Editing a helical minibinder against a plasmid stabilization system protein

The starting design is an 84-residue minibinder that lays its second helix across a mostly helical face of its target, a plasmid stabilization system protein from Pseudomonadota. All structures and binding outcomes here are computed predictions, not measurements.

Target sequence: MGIVWTEEAIGDLEEILAYYYAEAGPATAQAVEERIVAEIMALTTFPERIRTSDRVPGARELVVRRLPYVVFVKGVPDGVVVLNVVHTARKFPE

Starting design: NEEQIKELEEFLEELKAEKKIYEKLLKEVEEEFEEVEEEEEPDEEEEEELAELNVEINILEYMVMRNEILIRIIKRLIAELKAQ

Predicted structure:
Amino acid sequence: MGIVWTEEAIGDLEEILAYYYAEAGPATAQAVEERIVAEIMALTTFPERIRTSDRVPGARELVVRRLPYVVFVKGVPDGVVVLNVVHTARKFPE
Amino acid sequence: NEEQIKELEEFLEELKAEKKIYEKLLKEVEEEFEEVEEEEEPDEEEEEELAELNVEINILEYMVMRNEILIRIIKRLIAELKAQ
């Protein structure tokens, strides 16, 4: 089972980490990264976790615990595609 | 702050070195995956090996991507601090 990051998801992650490195420092930024990644990696083990999204057919929303982020993912036969990582209070405009 | 800049520069060099290591390991694991995959009609053990190798590939691909992201971020922070 593979995990593929779209260019949009990579950009989302970079924007999030850049914010924390600048505002909160390396230790906090690394902790944020680790939590986001741990939630995504858990999908390869327990893919039936949290499901929803009426905005994107076939997509799931994974709420990152204790952080204000939601990861949009899509299941494919060979794995998971990470579509976006967005702030829960603000949606990424299309 | 010169001490903060020095710490970031050290971190940047670590990220670059790690990326090179991950890229080398990724190539090696990809070669191993291809060797096992070339066998016709793999048995249960070979199918499990392919799955384990695929997990390793995903992790290494993420680590390369992650270090590329962090390198860009840290370079920007260093430049901003030097401009103050």

At one end of the interface, the binder's Asn58 reaches the backbone at the start of the target chain. In the middle, Tyr62 and Met65 rest against target Trp5, while Arg66 and Arg72 pair with target Glu33 and Glu14. At the other end, Leu70, Ile73, Ile74 and Leu77 gather around target Tyr21, joined by Phe11 from the binder's first helix.

Each variant is built from and compared with the template, meaning the best design so far. Target residues are always labelled as such; all others are the binder's.

1. Asn58Tyr/Tyr62His/Arg66Leu changes the residues that hydrogen-bond to target Met1, cover target Trp5 and Val37, and form a salt bridge with target Glu33, respectively. The variant ranks far lower. It cannot be placed reliably on the target, so its contacts are unknown. Both Tyr62 and Arg66 bond to target Glu33, and replacing them together may be especially costly.

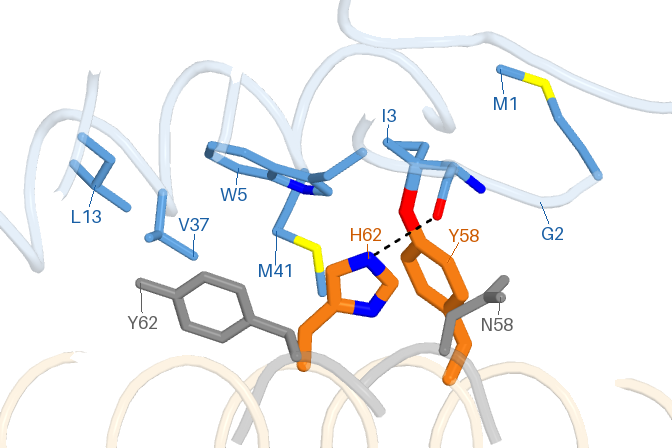
Tyr62His and Asn58Tyr near target Met1, Trp5 and Val37, with old side chains gray, new ones orange and target residues blue. Each close-up shows one of several predicted models, with close polar atoms joined by dashes; the text counts only contacts that most of the models share.

2. Phe11Leu/Asn54Lys/Arg66Gln/Ile73Pro alters Phe11 beside target Tyr21, Asn54 grazing target Met1, the bridge to target Glu33, and Ile73, which nestles among target Glu14, Leu17, Ala18 and Tyr21. This ranks far lower, and no dependable pose emerges. Proline probably distorts the binding helix, and glutamine lacks the charge for a salt bridge.

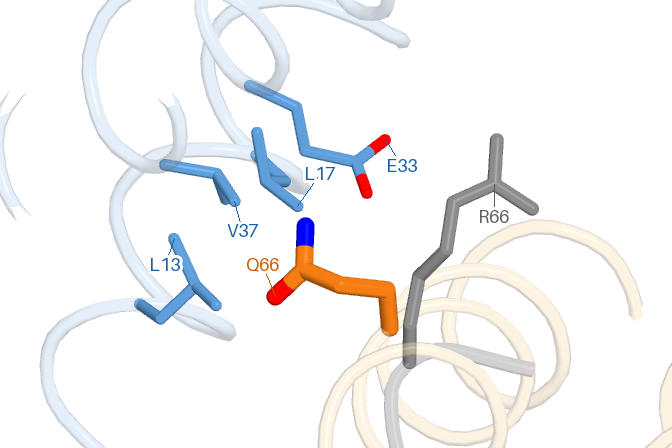
Arg66Gln, overlaid on the template's pose, near target Leu13, Leu17, Glu33 and Val37.

3. In Phe11His/Glu61Ser/Ile74Leu/Glu80Lys, the outgoing Phe11 and Ile74 touch target Tyr21, while neither glutamate has a lasting partner on the target. The result ranks lower. His11 and Leu74 both still meet that tyrosine, and His11 adds a hydrogen bond to it, so the contacts do not explain the drop.

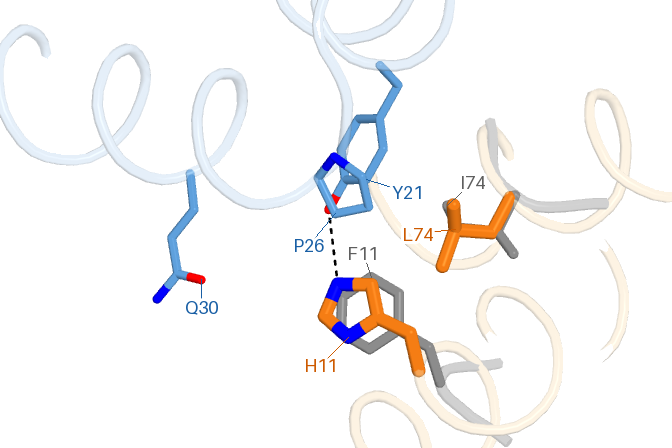
Phe11His and Ile74Leu with target Tyr21, Pro26 and Gln30.

4. Glu47Lys/Asn54Ser/Ile69Met replaces Glu47, which is off the interface, Asn54 at the edge of target Met1, and Ile69, which lies against target Ile10 and Glu14. It ranks higher and becomes the template. Met69 meets target Leu13 and Glu14, while Lys47 and Ser54 make no lasting contact. The longer, flexible methionine may fit this helix surface better, though its effect is not isolated.

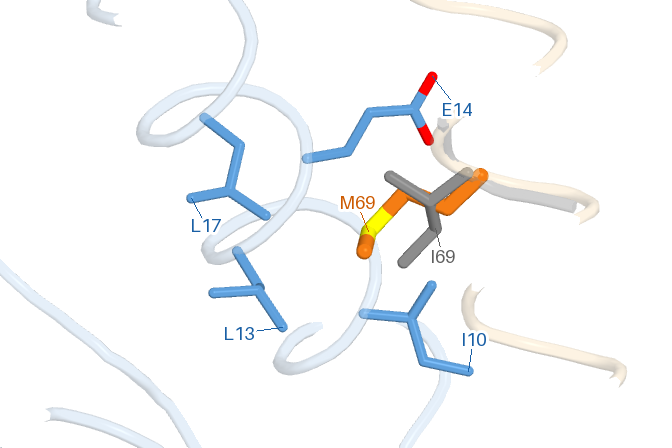
Ile69Met among target Ile10, Leu13, Glu14 and Leu17.

5. Next is Asn58Glu/Arg76Asn/Leu77Phe. In the template, Asn58 touches target Gly2 and bonds to the backbone of target Ile3, Arg76 brushes target Ala18, and Leu77 rests on target Tyr21 and Ala22. The variant ranks far lower, with its placement uncertain. Glutamate cannot donate a hydrogen bond as asparagine can, which may undo the backbone contact, and phenylalanine may fit poorly in leucine's place.

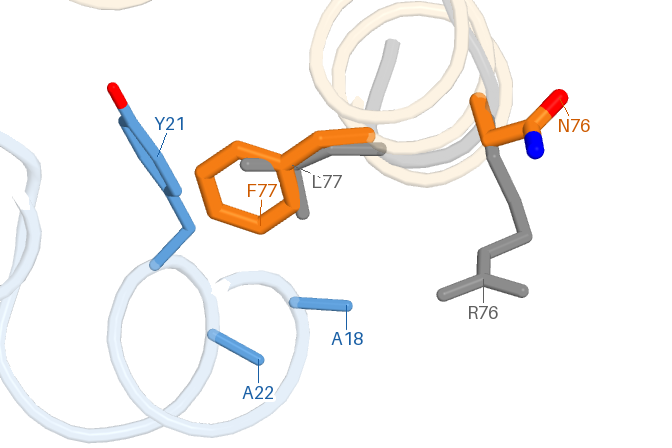
Leu77Phe and Arg76Asn beside target Ala18, Tyr21 and Ala22.

6. Arg66Lys/Leu70Met/Ile73Val makes conservative swaps at the bridge to target Glu33 and at two neighbors of target Tyr21. Together they rank far lower. Lys66 touches target Glu33 without a salt bridge, Met70 keeps the tyrosine contact, and Val73 loses target Leu17 and Tyr21. A new bridge from Arg76 to target Glu15 does not compensate. Arginine's broad charged tip and isoleucine's extra carbon may both matter.

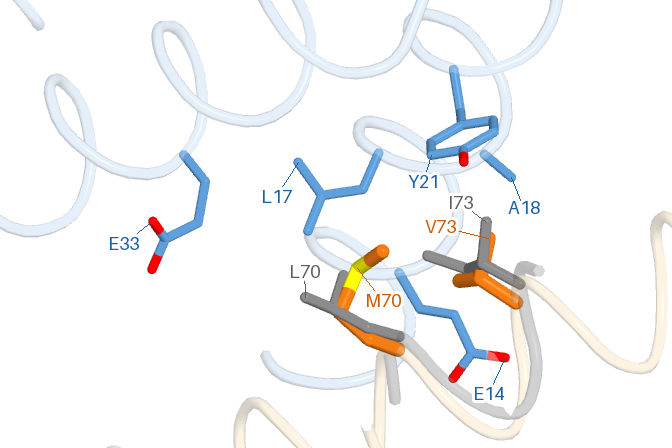
Ile73Val and Leu70Met with target Glu14, Leu17, Ala18 and Tyr21.

7. Leu70Ala/Arg72Tyr/Ile74Val/Arg76Gln changes Leu70 and Ile74 beside target Tyr21, Arg72's bridge to target Glu14, and Arg76's light touch on target Ala18. This one ranks lower. Ala70 and Val74 still reach target Tyr21, Tyr72 leans on target Glu14, and Gln76 disengages. Phe11 gains target Pro26 and Gln30, and Tyr62 settles against target Glu33, but the lost charge pair and smaller nonpolar side chains probably outweigh these gains.

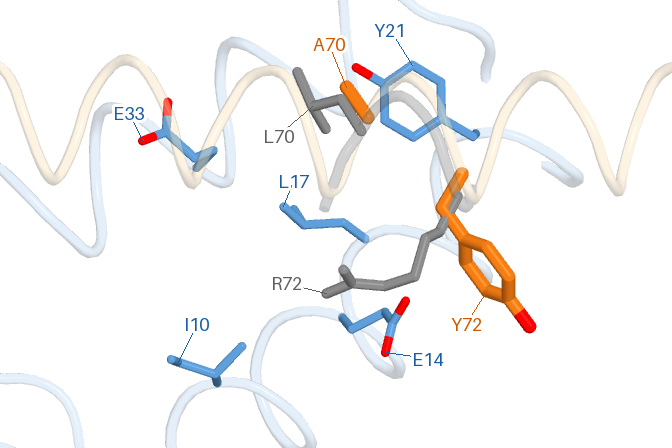
Leu70Ala and Arg72Tyr near target Glu14, Leu17 and Tyr21.

8. Tyr62Met/Arg66Phe/Arg72Tyr/Ile73Val exchanges the ring on target Trp5, the arginines paired with target Glu33 and Glu14, and the isoleucine over target Leu17. It ranks far lower and finds no clear position on the target. A likely cause is that both target glutamates lose their charged partners.

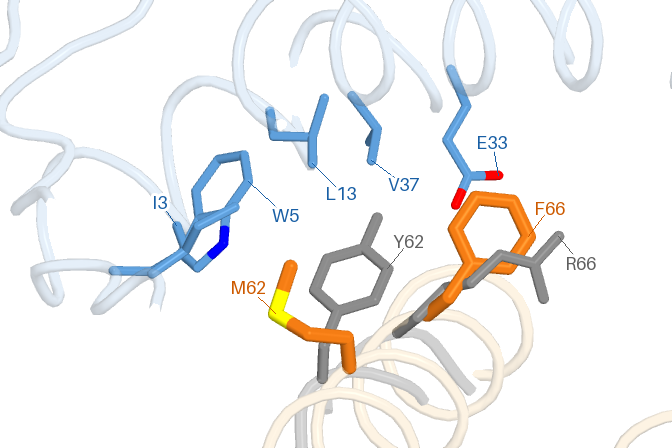
Tyr62Met and Arg66Phe, overlaid on the template's pose, with target Trp5, Glu33 and Val37.

9. With Tyr62Asn/Ile74Val/Leu77Phe, the edits fall on the tyrosine spanning target Trp5, Val37 and Glu33, and on two residues beside target Tyr21. The design ranks far lower, leaving no trustworthy contacts to inspect. Asparagine can hydrogen-bond, but is probably too small and polar to cover the surface under the ring.

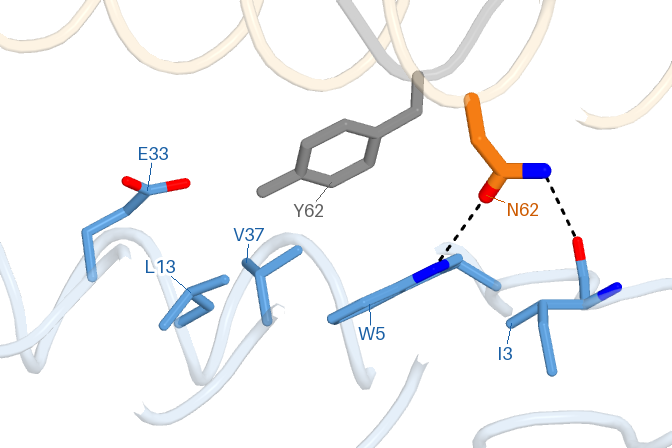
Tyr62Asn among target Trp5, Leu13, Glu33 and Val37.

10. Arg66Ile/Arg72Lys/Ile74Glu/Arg76Gln replaces the partners of target Glu33, Glu14 and Tyr21, along with the arginine skimming target Ala18. It ranks far lower, and its pose is unresolved. Removing positive charges while adding a negative one plausibly works against this acidic stretch of the target.

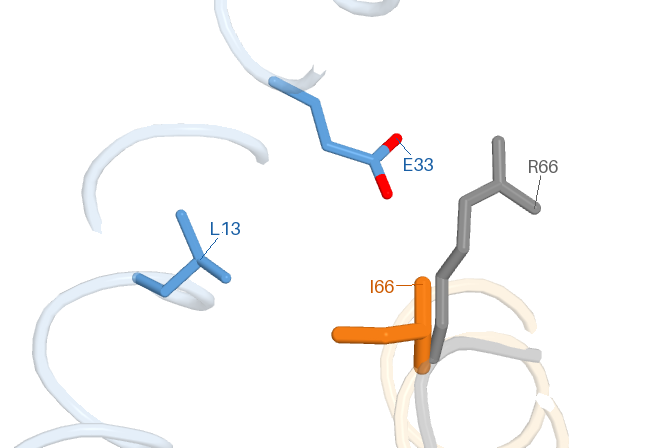
Arg66Ile, overlaid on the template's pose, beside target Leu13 and Glu33.

11. Met65Ile/Arg76Lys/Leu77Met edits Met65 on target Trp5 and Ile10, Arg76 near target Ala18, and Leu77 on target Tyr21 and Ala22. It ranks about level, so the template stays. Ile65 keeps the same partners, Lys76 stands clear, and target Tyr21 loses Ile74 and is only grazed by Met77. Meanwhile, Ser54 and Asn58 bond to the backbone of target Met1, and Tyr62 reaches target Met41. Gains at one end may offset losses at the other.

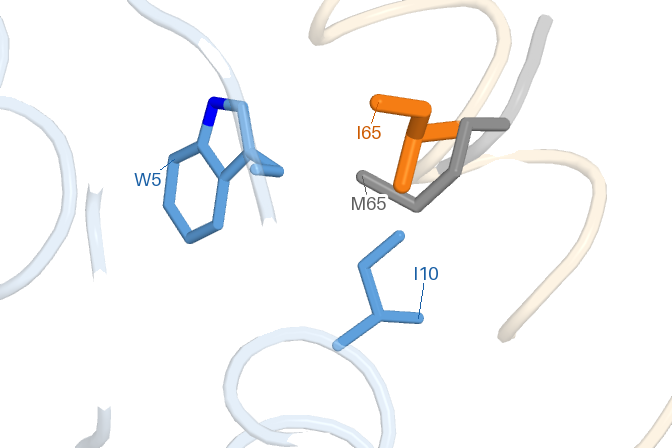
Met65Ile against target Trp5 and Ile10.

12. Tyr62Met/Met65Lys/Leu77Val changes both residues covering target Trp5, plus the leucine at target Tyr21 and Ala22. The combination ranks far lower, with no convincing placement. Losing the ring and putting a charge beside target Trp5 and Ile10 probably leaves that nonpolar patch poorly matched.

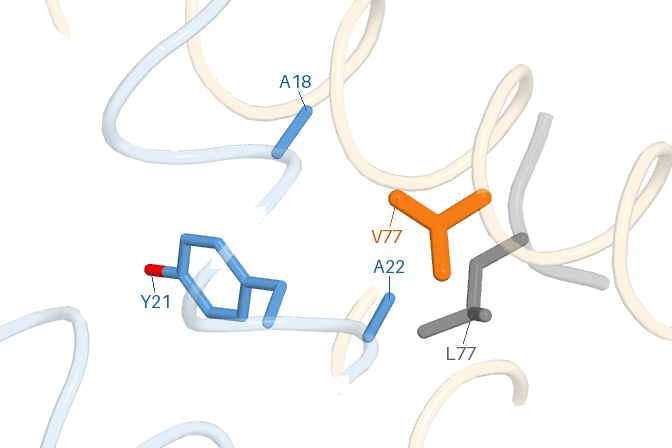
Leu77Val near target Ala18, Tyr21 and Ala22.

13. Asn58Gln/Arg72His/Leu77Ala spans the interface, from the backbone bond at target Ile3, through the bridge to target Glu14, to the contact with target Tyr21 and Ala22. It ranks far lower, and how it sits is unclear. Glutamine may overshoot the backbone, histidine is mostly uncharged, and alanine covers little surface, so any of them could contribute.

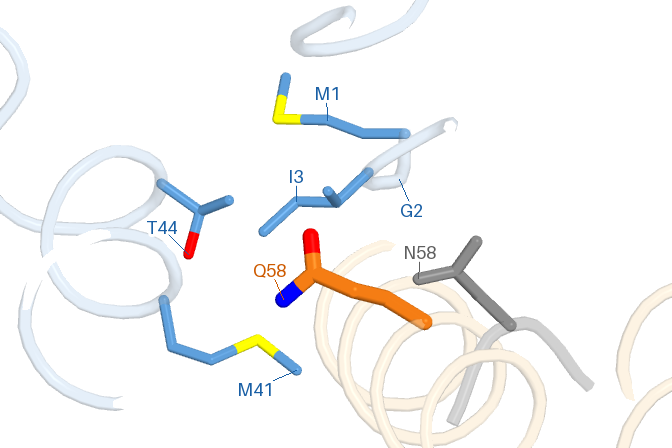
Asn58Gln with target Met1, Gly2 and Ile3.

14. Leu70Ile/Arg72Glu/Ile73Leu swaps two neighbors of target Tyr21 for their isomers and reverses the charge facing target Glu14. This variant ranks far lower. Ile70 keeps the tyrosine contact, Leu73 loses it while holding its other partners, and Glu72 leaves the interface; Phe11 picks up target Gln30. Repulsion between the glutamates is a likely cause, perhaps compounded by the new shape at position 73.

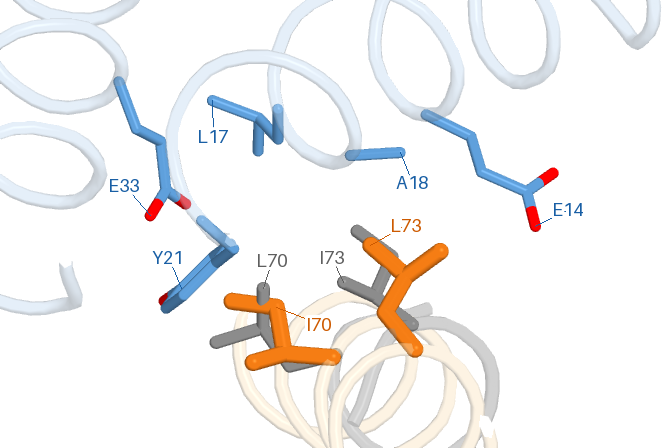
Ile73Leu and Leu70Ile among target Glu14, Leu17, Ala18 and Tyr21.

15. In Phe11Tyr/Asn58Ala/Arg66Glu/Arg72Glu, the old residues meet target Tyr21, Ile3, Glu33 and Glu14, in that order. The result ranks far lower and has no reliable pose. Both salt bridges would become like-charge pairs, which are expected to repel, and alanine's side chain cannot hydrogen-bond.

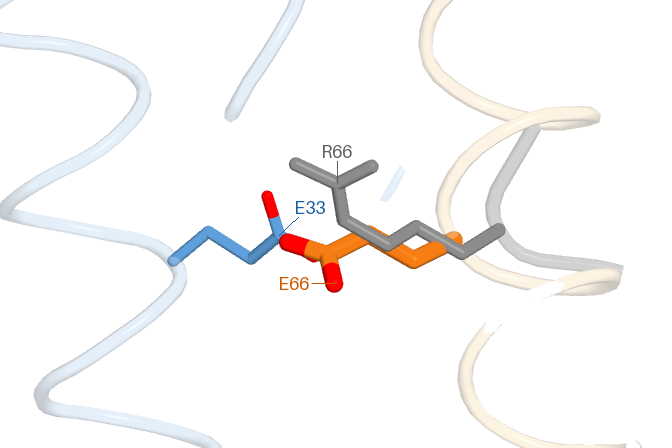
Arg66Glu, overlaid on the template's pose, opposite target Glu33.

16. Val55Met/Ile73Val/Ile74Trp/Leu77Phe alters a valine that brushes target Met1 and much of the cluster around target Tyr21. It ranks far lower, without a well-defined complex. Two added rings may crowd the tyrosine while valine underfills position 73, suggesting that shape matters here as well as hydrophobicity.

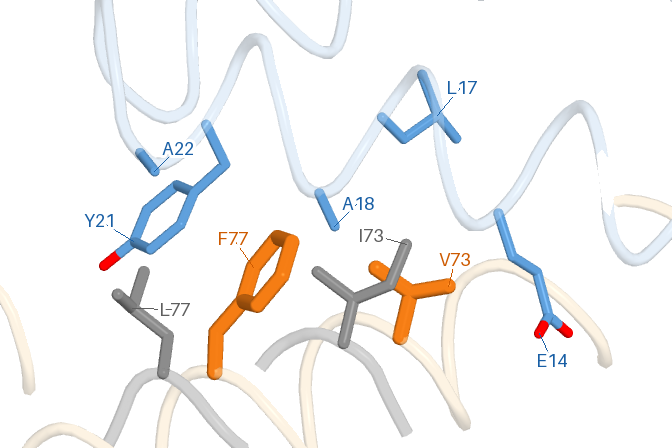
Ile73Val and Leu77Phe with target Leu17, Ala18, Tyr21 and Ala22.

17. Ser54Arg/Val55Gln/Ile59Val/Met65Ile replaces Ser54 and Ile59, neither in regular contact with the target, Val55 at the fringe of target Met1, and Met65 on target Trp5 and Ile10. It ranks higher and takes over as the template. Arg54 lies against target Met1, Gln55 hydrogen-bonds to target Thr44, Val59 skims target Met41, and Ile65 keeps methionine's partners. Asn58 adds a backbone bond to target Met1 and Tyr62 presses against target Leu13 and Glu33, while Phe11 leaves target Tyr21. The gain may come from fuller contact around the start of the target chain, though no single edit can be credited.

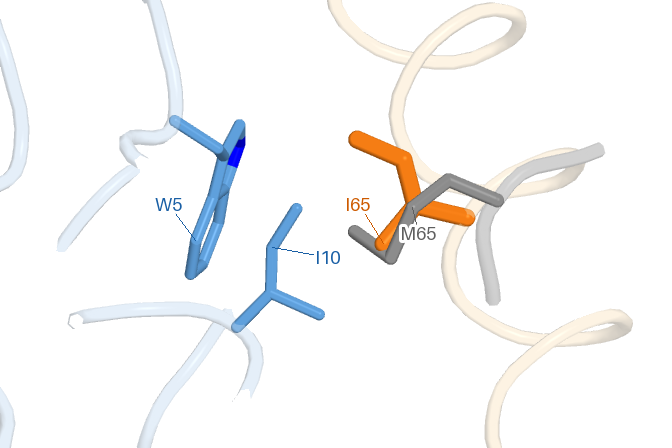
Met65Ile beside target Trp5 and Ile10.

The best design overall is variant 17, which ranks far higher than the start and has a confidently predicted interface. Relative to the start, it carries Glu47Lys/Asn54Arg/Val55Gln/Ile59Val/Met65Ile/Ile69Met.

Final design: NEEQIKELEEFLEELKAEKKIYEKLLKEVEEEFEEVEEEEEPDEEEKEELAELRQEINVLEYMVIRNEMLIRIIKRLIAELKAQ

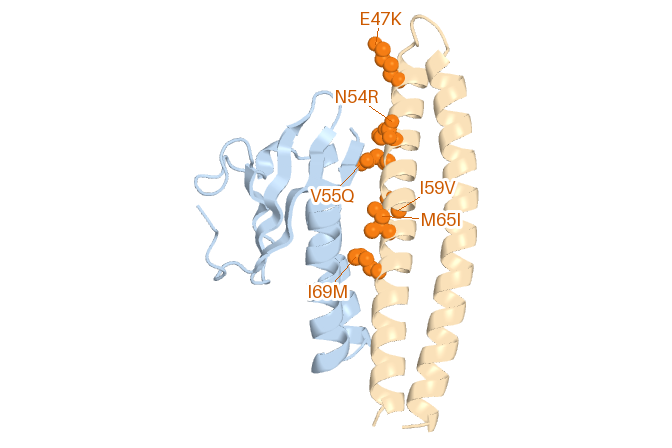
The whole final complex, with the target pale blue, the binder pale orange and side chains that differ from the start as orange spheres.

What does this target want from a binder? Since the edits always come in groups, preferences at single positions are inferences. The predictions favor a helix with tyrosine at 62, covering target Trp5 and Val37 while bonding to target Glu33, and arginines at 66 and 72 for target Glu33 and Glu14. They favor isoleucine at 73 over target Leu17 and Tyr21, with medium-sized aliphatic residues at 70, 74 and 77 along target Tyr21 and Ala22. Position 65 accepts methionine or isoleucine, and methionine suits 69. Near the start of the target chain, they favor asparagine at 58 for backbone hydrogen bonds, with longer polar side chains at 54 and 55 reaching target Met1 and Thr44.

The predictions disfavor replacing Asn58, Tyr62 or either bridging arginine, even with close relatives. Also best avoided are acids facing the target's glutamates, charges on its nonpolar patches, proline in the binding helix, and bulky rings or shortened side chains in the cluster around target Tyr21.